# Shaping a nanobody against a DUF7832 protein

We begin with a nanobody that sits against a largely helical face of a DUF7832 domain-containing protein from Planctomycetes bacterium SV_7m_r.

Starting nanobody: DVQLVESGGGLVQPGGSLRLSCAASESISSGTLMAWYRQGPGEQRELVAVIASSEVSLYADSVKGRFTISRDNAKNMVYLLMSNLRPEDTAVYYCNRLFYDPWGQGTQVTVSS

Target: MSDVQVYDKAKWHFEGRFPKGLPKSCAFTHGGFLVAWLLRRQFISERCIRDHSDAFDAFNDGKKSAGELYQSLDGVLESEMLTDHARRFASDYIEESYLEDYEMLFEDMFPKVYDVPDNAEHLEMACEMLDTIYSEWLEEDGG

Predicted complex (target, then binder):
């Protein structure tokens, strides 16, 4: 039985209540930062890495931003893209809480969450937020 | 557990400057987002600035261009340099790890002529 779960689609954002005048690429930043963090933690499955190696290599080489990486993955983050361990974290945290925390991190600094720049500086902020949350999740679950 | 002690507050005239300090009891160098928050009289605590272990920083709109957050990981210190202070900056200022529930006593900043 397939238990594929979808944690994010950029389409949910740019086809939802998306600010007038913003490029659709702005709907990919939050998911891109999350994917980049998952990659850094080695939480992306070997199959996904292999199937999208050009995109991941371009991101690792600095030729694509995190948002552009997510565009190359068709703006979808789902359970088969993750290692078994990461699926537990995704079910416990990412599915229900990541977007809320992302918005809370940036909402006092940008008028809209989609205004967050897709660059290394803001990626690092998001990654350090995620590292903190993941560390606390490990303590509560015992890893 | 990291314990955080804020200091450096005081009474200052509008347009003045203050430097707040935050001493951590343990290392803050590894992967820890540090932040300054403030709470004015009868208000909810609000995020003022965040700084990553890499020293990349972000600011609330109300303080951009006037406040500078910094950190010294070797000394386990976080600082907030406040310039061009305004009466609306009057608050108790708190240093903390981002999203951490236990809070210190804070340090009072009062901007008044």
């Amino acid at each position: 039985m397939s238990d594929v779960q979808v944690y994010d689609k950029a389409k949910w954002h740019f086809e939802g209540r998306f600010p007038k005048g913003l490029p659709k690429s702005c709907a990919f930043t939050h998911g891109g930062f999350l994917v980049a963090w998952l990659l850094r933690r080695q939480f992306i499955s070997e199959r996904c890495i292999r199937d999208h190696s050009d995109a991941f290599d371009a991101f690792n080489d600095g030729k694509k931003s995190a948002g552009e990486l997510y565009q190359s993955l068709d703006g979808v983050l789902e359970s088969e893209m993750l290692t078994d361990h990461a699926r537990r974290f995704a079910s416990d945290y990412i599915e229900e809480s990541y977007l809320e925390d992302y918005e809370m991190l940036f909402e006092d600094m940008f008028p809209k969450v989609y205004d967050v720049p897709d660059n290394a500086e803001h990626l690092e902020m998001a990654c350090e937020m995620l590292d903190t949350i993941y560390s606390e999740w490990l303590e509560e679950d015992g890893g | 557990d990291v314990q955080l002690v804020e200091s450096g507050g005081g009474l200052v005239q509008p347009g003045g400057s203050l430097r707040l300090s935050c001493a951590a009891s343990e290392s803050i160098s590894s992967g820890t987002l540090m932040a300054w928050y403030r709470q004015g009289p009868g208000e909810q605590r609000e995020l003022v600035a965040v700084i990553a272990s890499s020293e990349v920083s972000l600011y609330a709109d109300s303080v951009k261009g006037r406040f500078t957050i910094s950190r010294d990981n070797a000394k386990n210190m976080v600082y907030l340099l406040m310039s061009n202070l305004r009466p609306e900056d009057t608050a108790v200022y708190y240093c903390n790890r981002l999203f951490y529930d236990p809070w210190g006593q804070g340090t009072q900043v009062t901007v008044s002529s």

Every structure and binding verdict here comes from computation, not experiment. Numbering runs sequentially along each chain, without an antibody scheme.

In CDR1, Leu33 rests on target Glu128 and Met129. In CDR2, Val50, Ala52, Val56 and Leu58 gather around target Met125, while Ser53 hydrogen-bonds to target Glu128. CDR3 sets Phe99 against target Asp101, Met104 and Met129, and Arg97 forms a salt bridge with target Glu136.

Each variant is made from, and compared with, the best nanobody so far, which we call the template.

## 1. Ser53 to Val

Ser53 holds target Glu128 through both backbone and side-chain hydrogen bonds. With valine, predicted affinity is lower. No reliable pose emerges, plausibly because valine has no hydroxyl to offer the carboxylate.

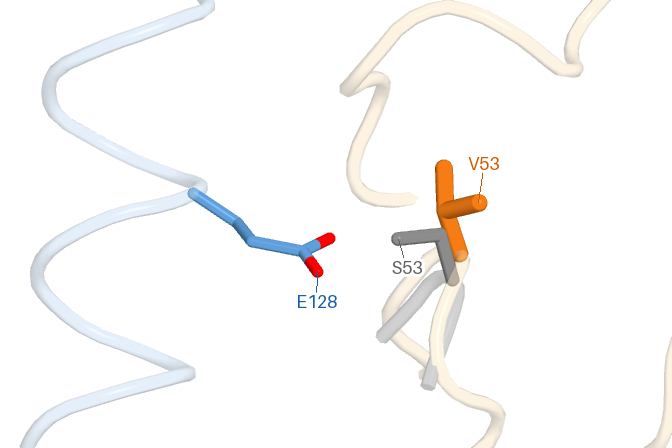
Ser53 to Val beside target Glu128, with the old side chain gray, the new one orange and the target blue. These views use one predicted model apiece and draw its polar contacts as dashes; a bond that most other predictions lack is treated as absent in the text.

## 2. Ser54 to Gln

Next door, Ser54 only grazes target Glu124 and Glu128. Glutamine makes predicted binding far weaker. The nanobody's placement becomes uncertain, and serine's faint contacts do not explain so large a loss.

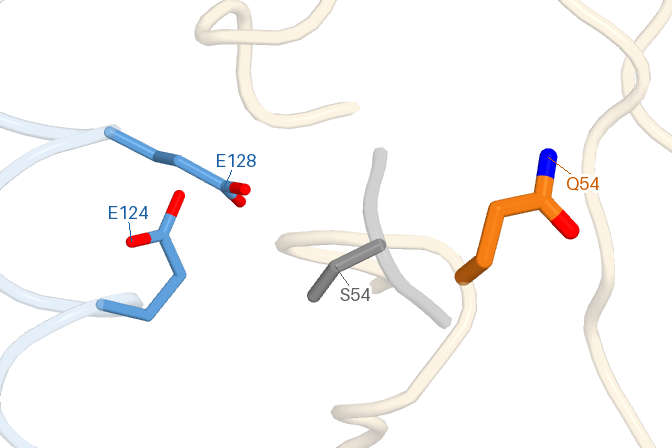
Ser54 to Gln, with target Glu124 and Glu128.

## 3. Ala52 to Pro

Ala52 lies against target Met125 and Glu128. The proline variant comes out far behind in the prediction, with no dependable pose. Proline restricts the backbone and removes its amide hydrogen, which may distort CDR2.

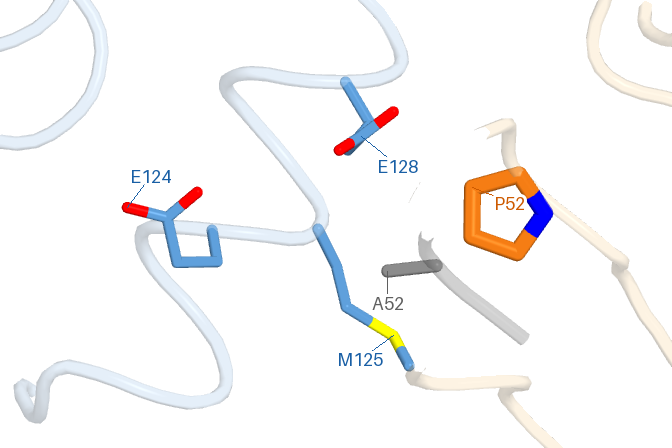
Ala52 to Pro, with target Glu124, Met125 and Glu128.

## 4. Gly31 to Ser

Over in CDR1, Gly31 brushes target Glu128 and Thr132. Serine leaves predicted affinity about the same. It makes no lasting contact, suggesting a peripheral position, and we keep the template.

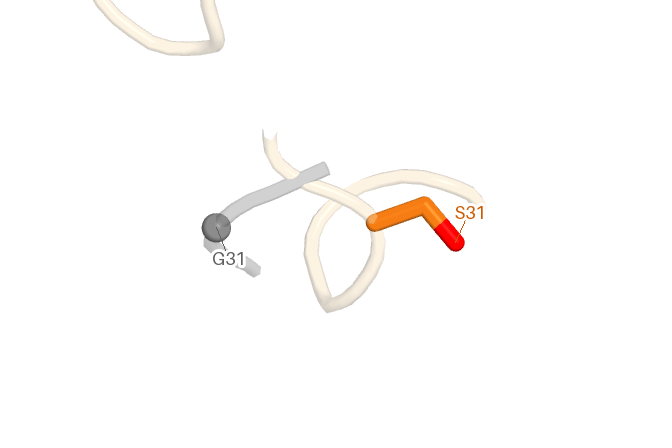
Gly31 to Ser, with the old binder laid onto the new pose and no target residue near enough to draw.

## 5. Leu58 to Trp

Leu58 nestles among target Phe106, Met109, His122 and Met125. Tryptophan comes out roughly level in the prediction and is not kept. Of those partners, it retains Met109 and His122. Meanwhile, binder Leu33 trades target Met129 for Met125, which binder Ala52 releases. The bulk seems to rearrange the packing without improving it.

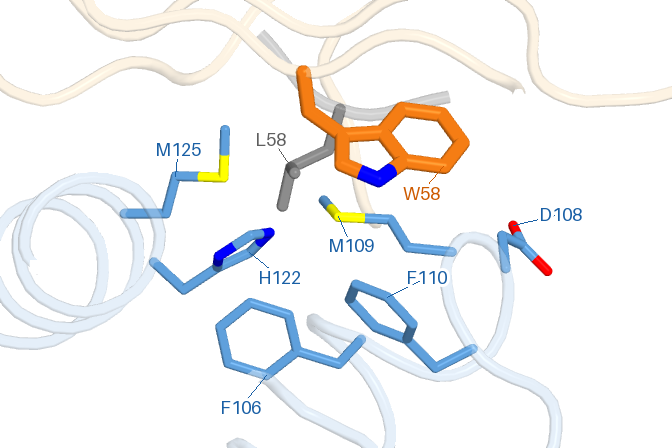
Leu58 to Trp, with target residues including Phe106, Met109, His122 and Met125.

## 6. Ser53 to Gln

We return to Ser53 and its hydrogen bonds with target Glu128. Glutamine is expected to reduce affinity sharply, and it yields no trustworthy pose. Taken with valine, this suggests that the site needs a small hydroxyl-bearing residue and that polarity alone is insufficient.

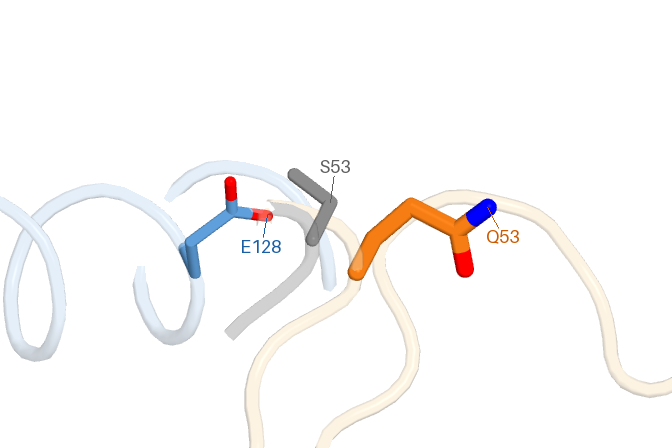
Ser53 to Gln, with target Glu128.

## 7. Leu33 to Arg

Leu33 leans on target Glu128 and Met129. Predicted binding is far weaker with arginine, and the pose is unresolved. Although a glutamate is nearby, a long, charged chain probably fits poorly beside the methionine.

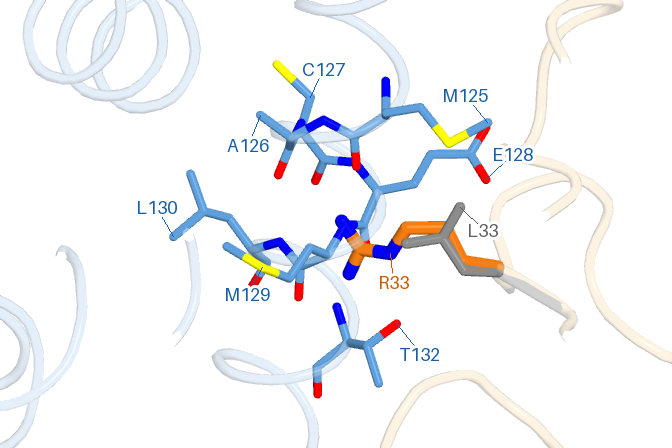
Leu33 to Arg, laid onto the earlier pose, with target residues including Met125, Glu128 and Met129.

## 8. Tyr59 to Glu and Leu98 to Phe

Tyr59 in CDR2 skims target Met109, and Leu98 in CDR3 just reaches target Leu105. With both mutations, predicted affinity is far higher, and this variant becomes the template.

Glu59 remains marginal, but Phe98 presses against target Met104, Leu105 and Met129. Binder Leu33, Val50 and Leu58 gain target Met125, Leu105 and Phe110, respectively, while binder Ala52 eases off target Met125 and Glu128. An aromatic ring covering a hydrophobic patch is a likely explanation, but we cannot credit either mutation alone.

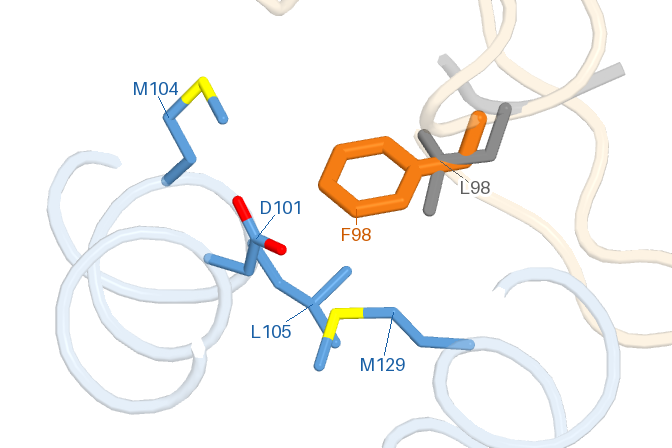
Leu98 to Phe, with target Asp101, Met104, Leu105 and Met129.

## 9. Ala52 to Thr

Ala52 now makes only glancing contact with target Met125 and Glu128. Threonine is expected to enhance affinity, so we carry it forward.

Thr52 packs against both residues and target Glu124, to which it also hydrogen-bonds. Binder Ser54 gains a hydrogen bond to that same glutamate, though binder Leu58 loses target His122. Threonine appears to suit this mixed surface, offering a methyl for packing and a hydroxyl for the acid, without proline's backbone constraint.

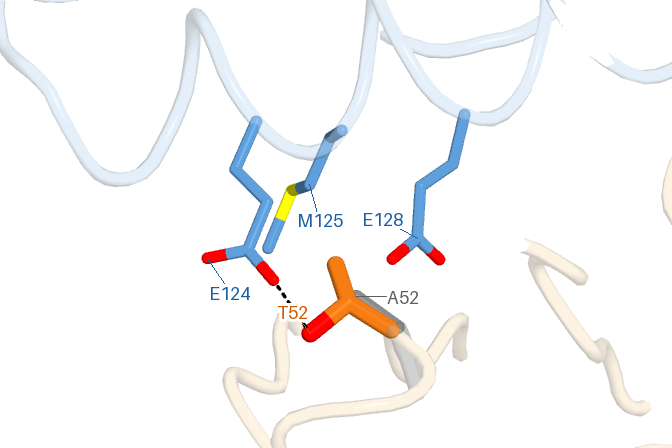
Ala52 to Thr, with target Glu124, Met125 and Glu128.

## 10. Leu33 to Glu

In this template, Leu33 touches target Leu105, Met125 and Glu128. Glutamate falls far behind in the prediction, leaving no convincing pose. It probably pays both for burying a charge and for approaching another acid.

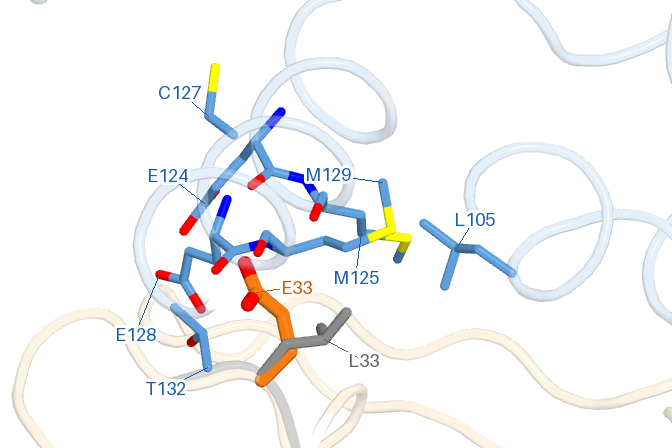
Leu33 to Glu, laid onto the earlier pose, with target residues including Leu105, Met125 and Glu128.

## 11. Leu33 to His

What about histidine where Leu33 meets target Leu105, Met125 and Glu128? Predicted affinity is much lower. The complex has no reliable arrangement, perhaps because a rigid, polar ring cannot reproduce leucine's nonpolar packing.

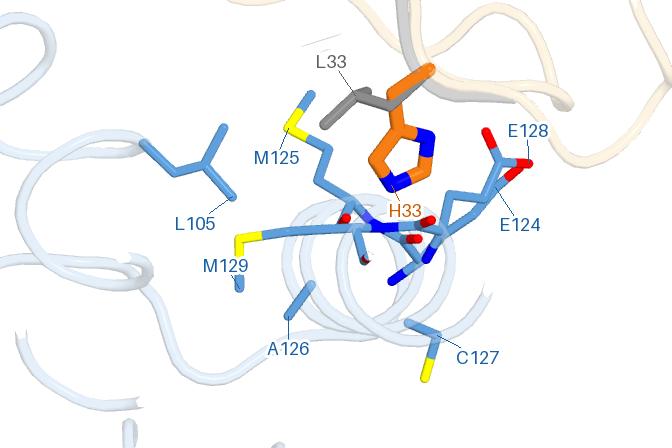
Leu33 to His, overlaid on the earlier pose, with target residues including Leu105, Met125 and Glu128.

## 12. Thr32 to Tyr and Val50 to Trp

Thr32 in CDR1 lightly touches target Glu128 and Thr132, while Val50 in CDR2 sits on target Leu105, Met109 and Met125. Together, the mutations make predicted binding much weaker.

Tyr32 settles on target Thr132, and Trp50 adds target Phe106 to valine's partners. Binder Leu47 and Leu58 gain target Asp108 and His122, respectively, and binder Glu46 is no longer close to the like-charged Asp108. Yet binder Leu33 loses target Leu105 and Met125. The added bulk may displace more valuable packing, though we cannot tell which mutation is responsible.

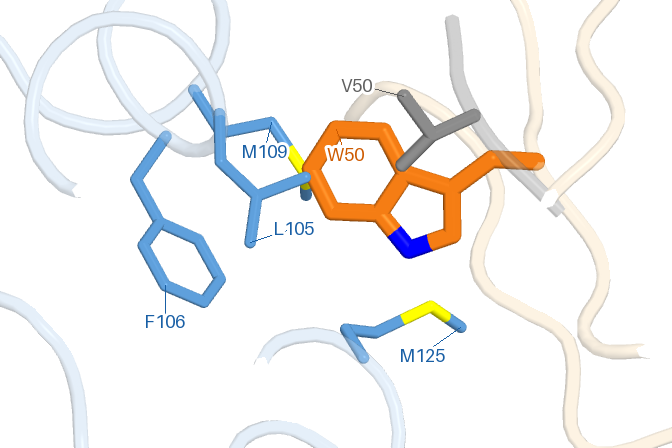
Val50 to Trp, with target Leu105, Phe106, Met109 and Met125.

## 13. Gly31 to Leu

Gly31 sits at the fringe of target Glu128, Asp131 and Thr132. With leucine, predicted binding is essentially unchanged, and the template stays. Like serine, leucine finds no steady partner, and binder Phe98 loses target Met104 at little apparent cost.

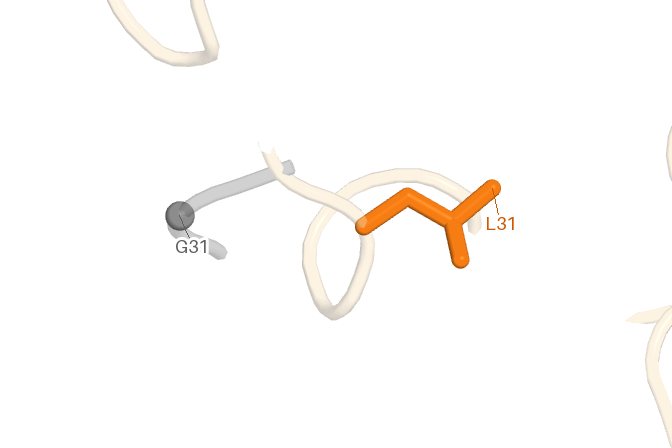
Gly31 to Leu, with the old binder laid onto the new pose and no target residue within drawing range.

## 14. Leu33 to Arg

Now arginine replaces Leu33 in the current template, where leucine contacts target Leu105, Met125 and Glu128. Predicted affinity again drops steeply, with no credible pose. The intervening mutations apparently leave this site just as unsuited to a long, charged chain.

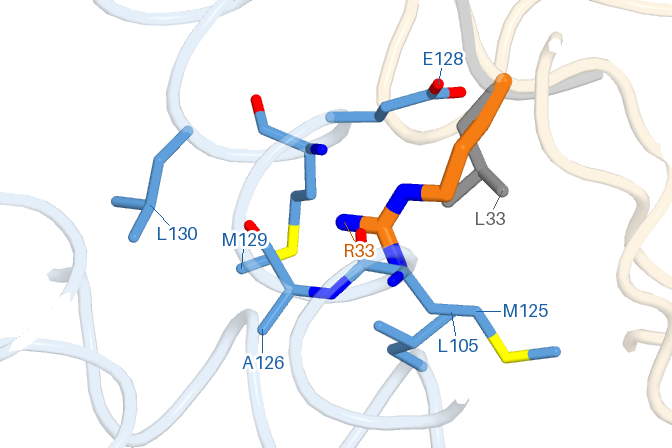
Leu33 to Arg, laid onto the template's pose, with target residues including Leu105, Met125 and Glu128.

## 15. Tyr100 to His

In CDR3, Tyr100 rests against target Ile133 and Glu136. Histidine finishes about even in the prediction and is not adopted. It exchanges that packing for a hydrogen bond to Glu136, while binder Leu33 loses target Leu105 and binder Phe98 loses target Met104. The gain and losses may cancel.

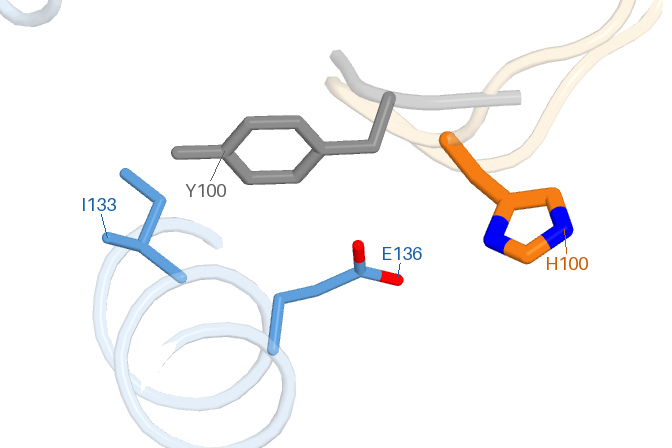
Tyr100 to His, with target Ile133 and Glu136.

## 16. Tyr100 to Met

We start again from Tyr100 on target Ile133 and Glu136. Predicted binding is stronger with methionine, which joins the template.

Met100 keeps both partners and adds target Thr132, although binder Leu33 and Val50 lose target Leu105, and binder Phe99 loses target Ile133. A flexible, nonpolar chain may follow this helix better than either ring does.

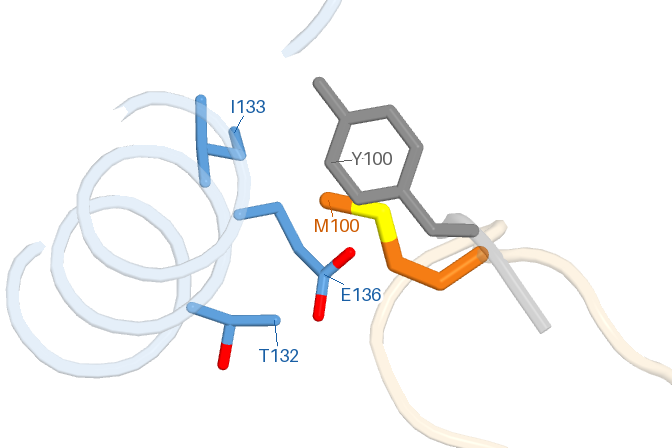
Tyr100 to Met, with target Thr132, Ile133 and Glu136.

## 17. Leu33 to Trp

Leu33 now packs against target Met125, Glu128 and Met129, and its backbone hydrogen-bonds to Glu128. Tryptophan is expected to reduce affinity greatly. No clear pose survives, suggesting that size and shape matter here as well as hydrophobicity.

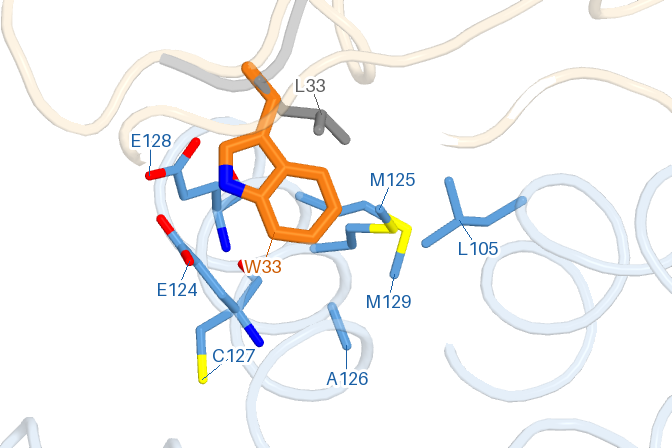
Leu33 to Trp, laid onto the earlier pose, with target residues including Met125, Glu128 and Met129.

## What this target asks of a binder

The best design is variant 16, which carries Ala52 to Thr, Tyr59 to Glu, Leu98 to Phe and Tyr100 to Met. Its interface is modelled with confidence, and its predicted binding is far stronger than the starting design's.

Final nanobody: DVQLVESGGGLVQPGGSLRLSCAASESISSGTLMAWYRQGPGEQRELVAVITSSEVSLEADSVKGRFTISRDNAKNMVYLLMSNLRPEDTAVYYCNRFFMDPWGQGTQVTVSS

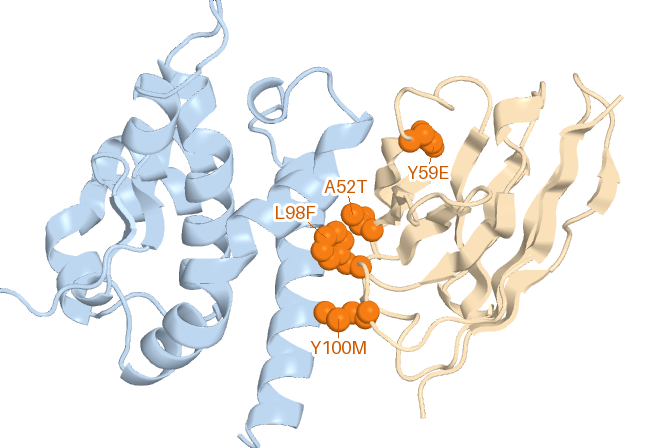
The final complex, with the target pale blue, the binder pale orange and the mutated side chains as orange spheres.

The predictions favor well-fitted nonpolar side chains over the target's methionine-rich patch: binder Leu33, Val50 and Leu58 around target Met125, and binder Phe98, tested only alongside Glu59, against target Met104, Leu105 and Met129. Along the acidic edge, they favor small hydroxyl-bearing residues, with binder Thr52, Ser53 and Ser54 hydrogen-bonding to target Glu124 or Glu128. Near target Glu136, they favor a flexible methionine at binder position 100, alongside the salt bridge from Arg97.

On the binder, they argue against charged or aromatic residues at 33, proline at 52, valine or glutamine at 53, glutamine at 54, and large aromatics at 32 and 50 together. Positions 31 and 58 tolerate the larger residues tried, but with no predicted gain.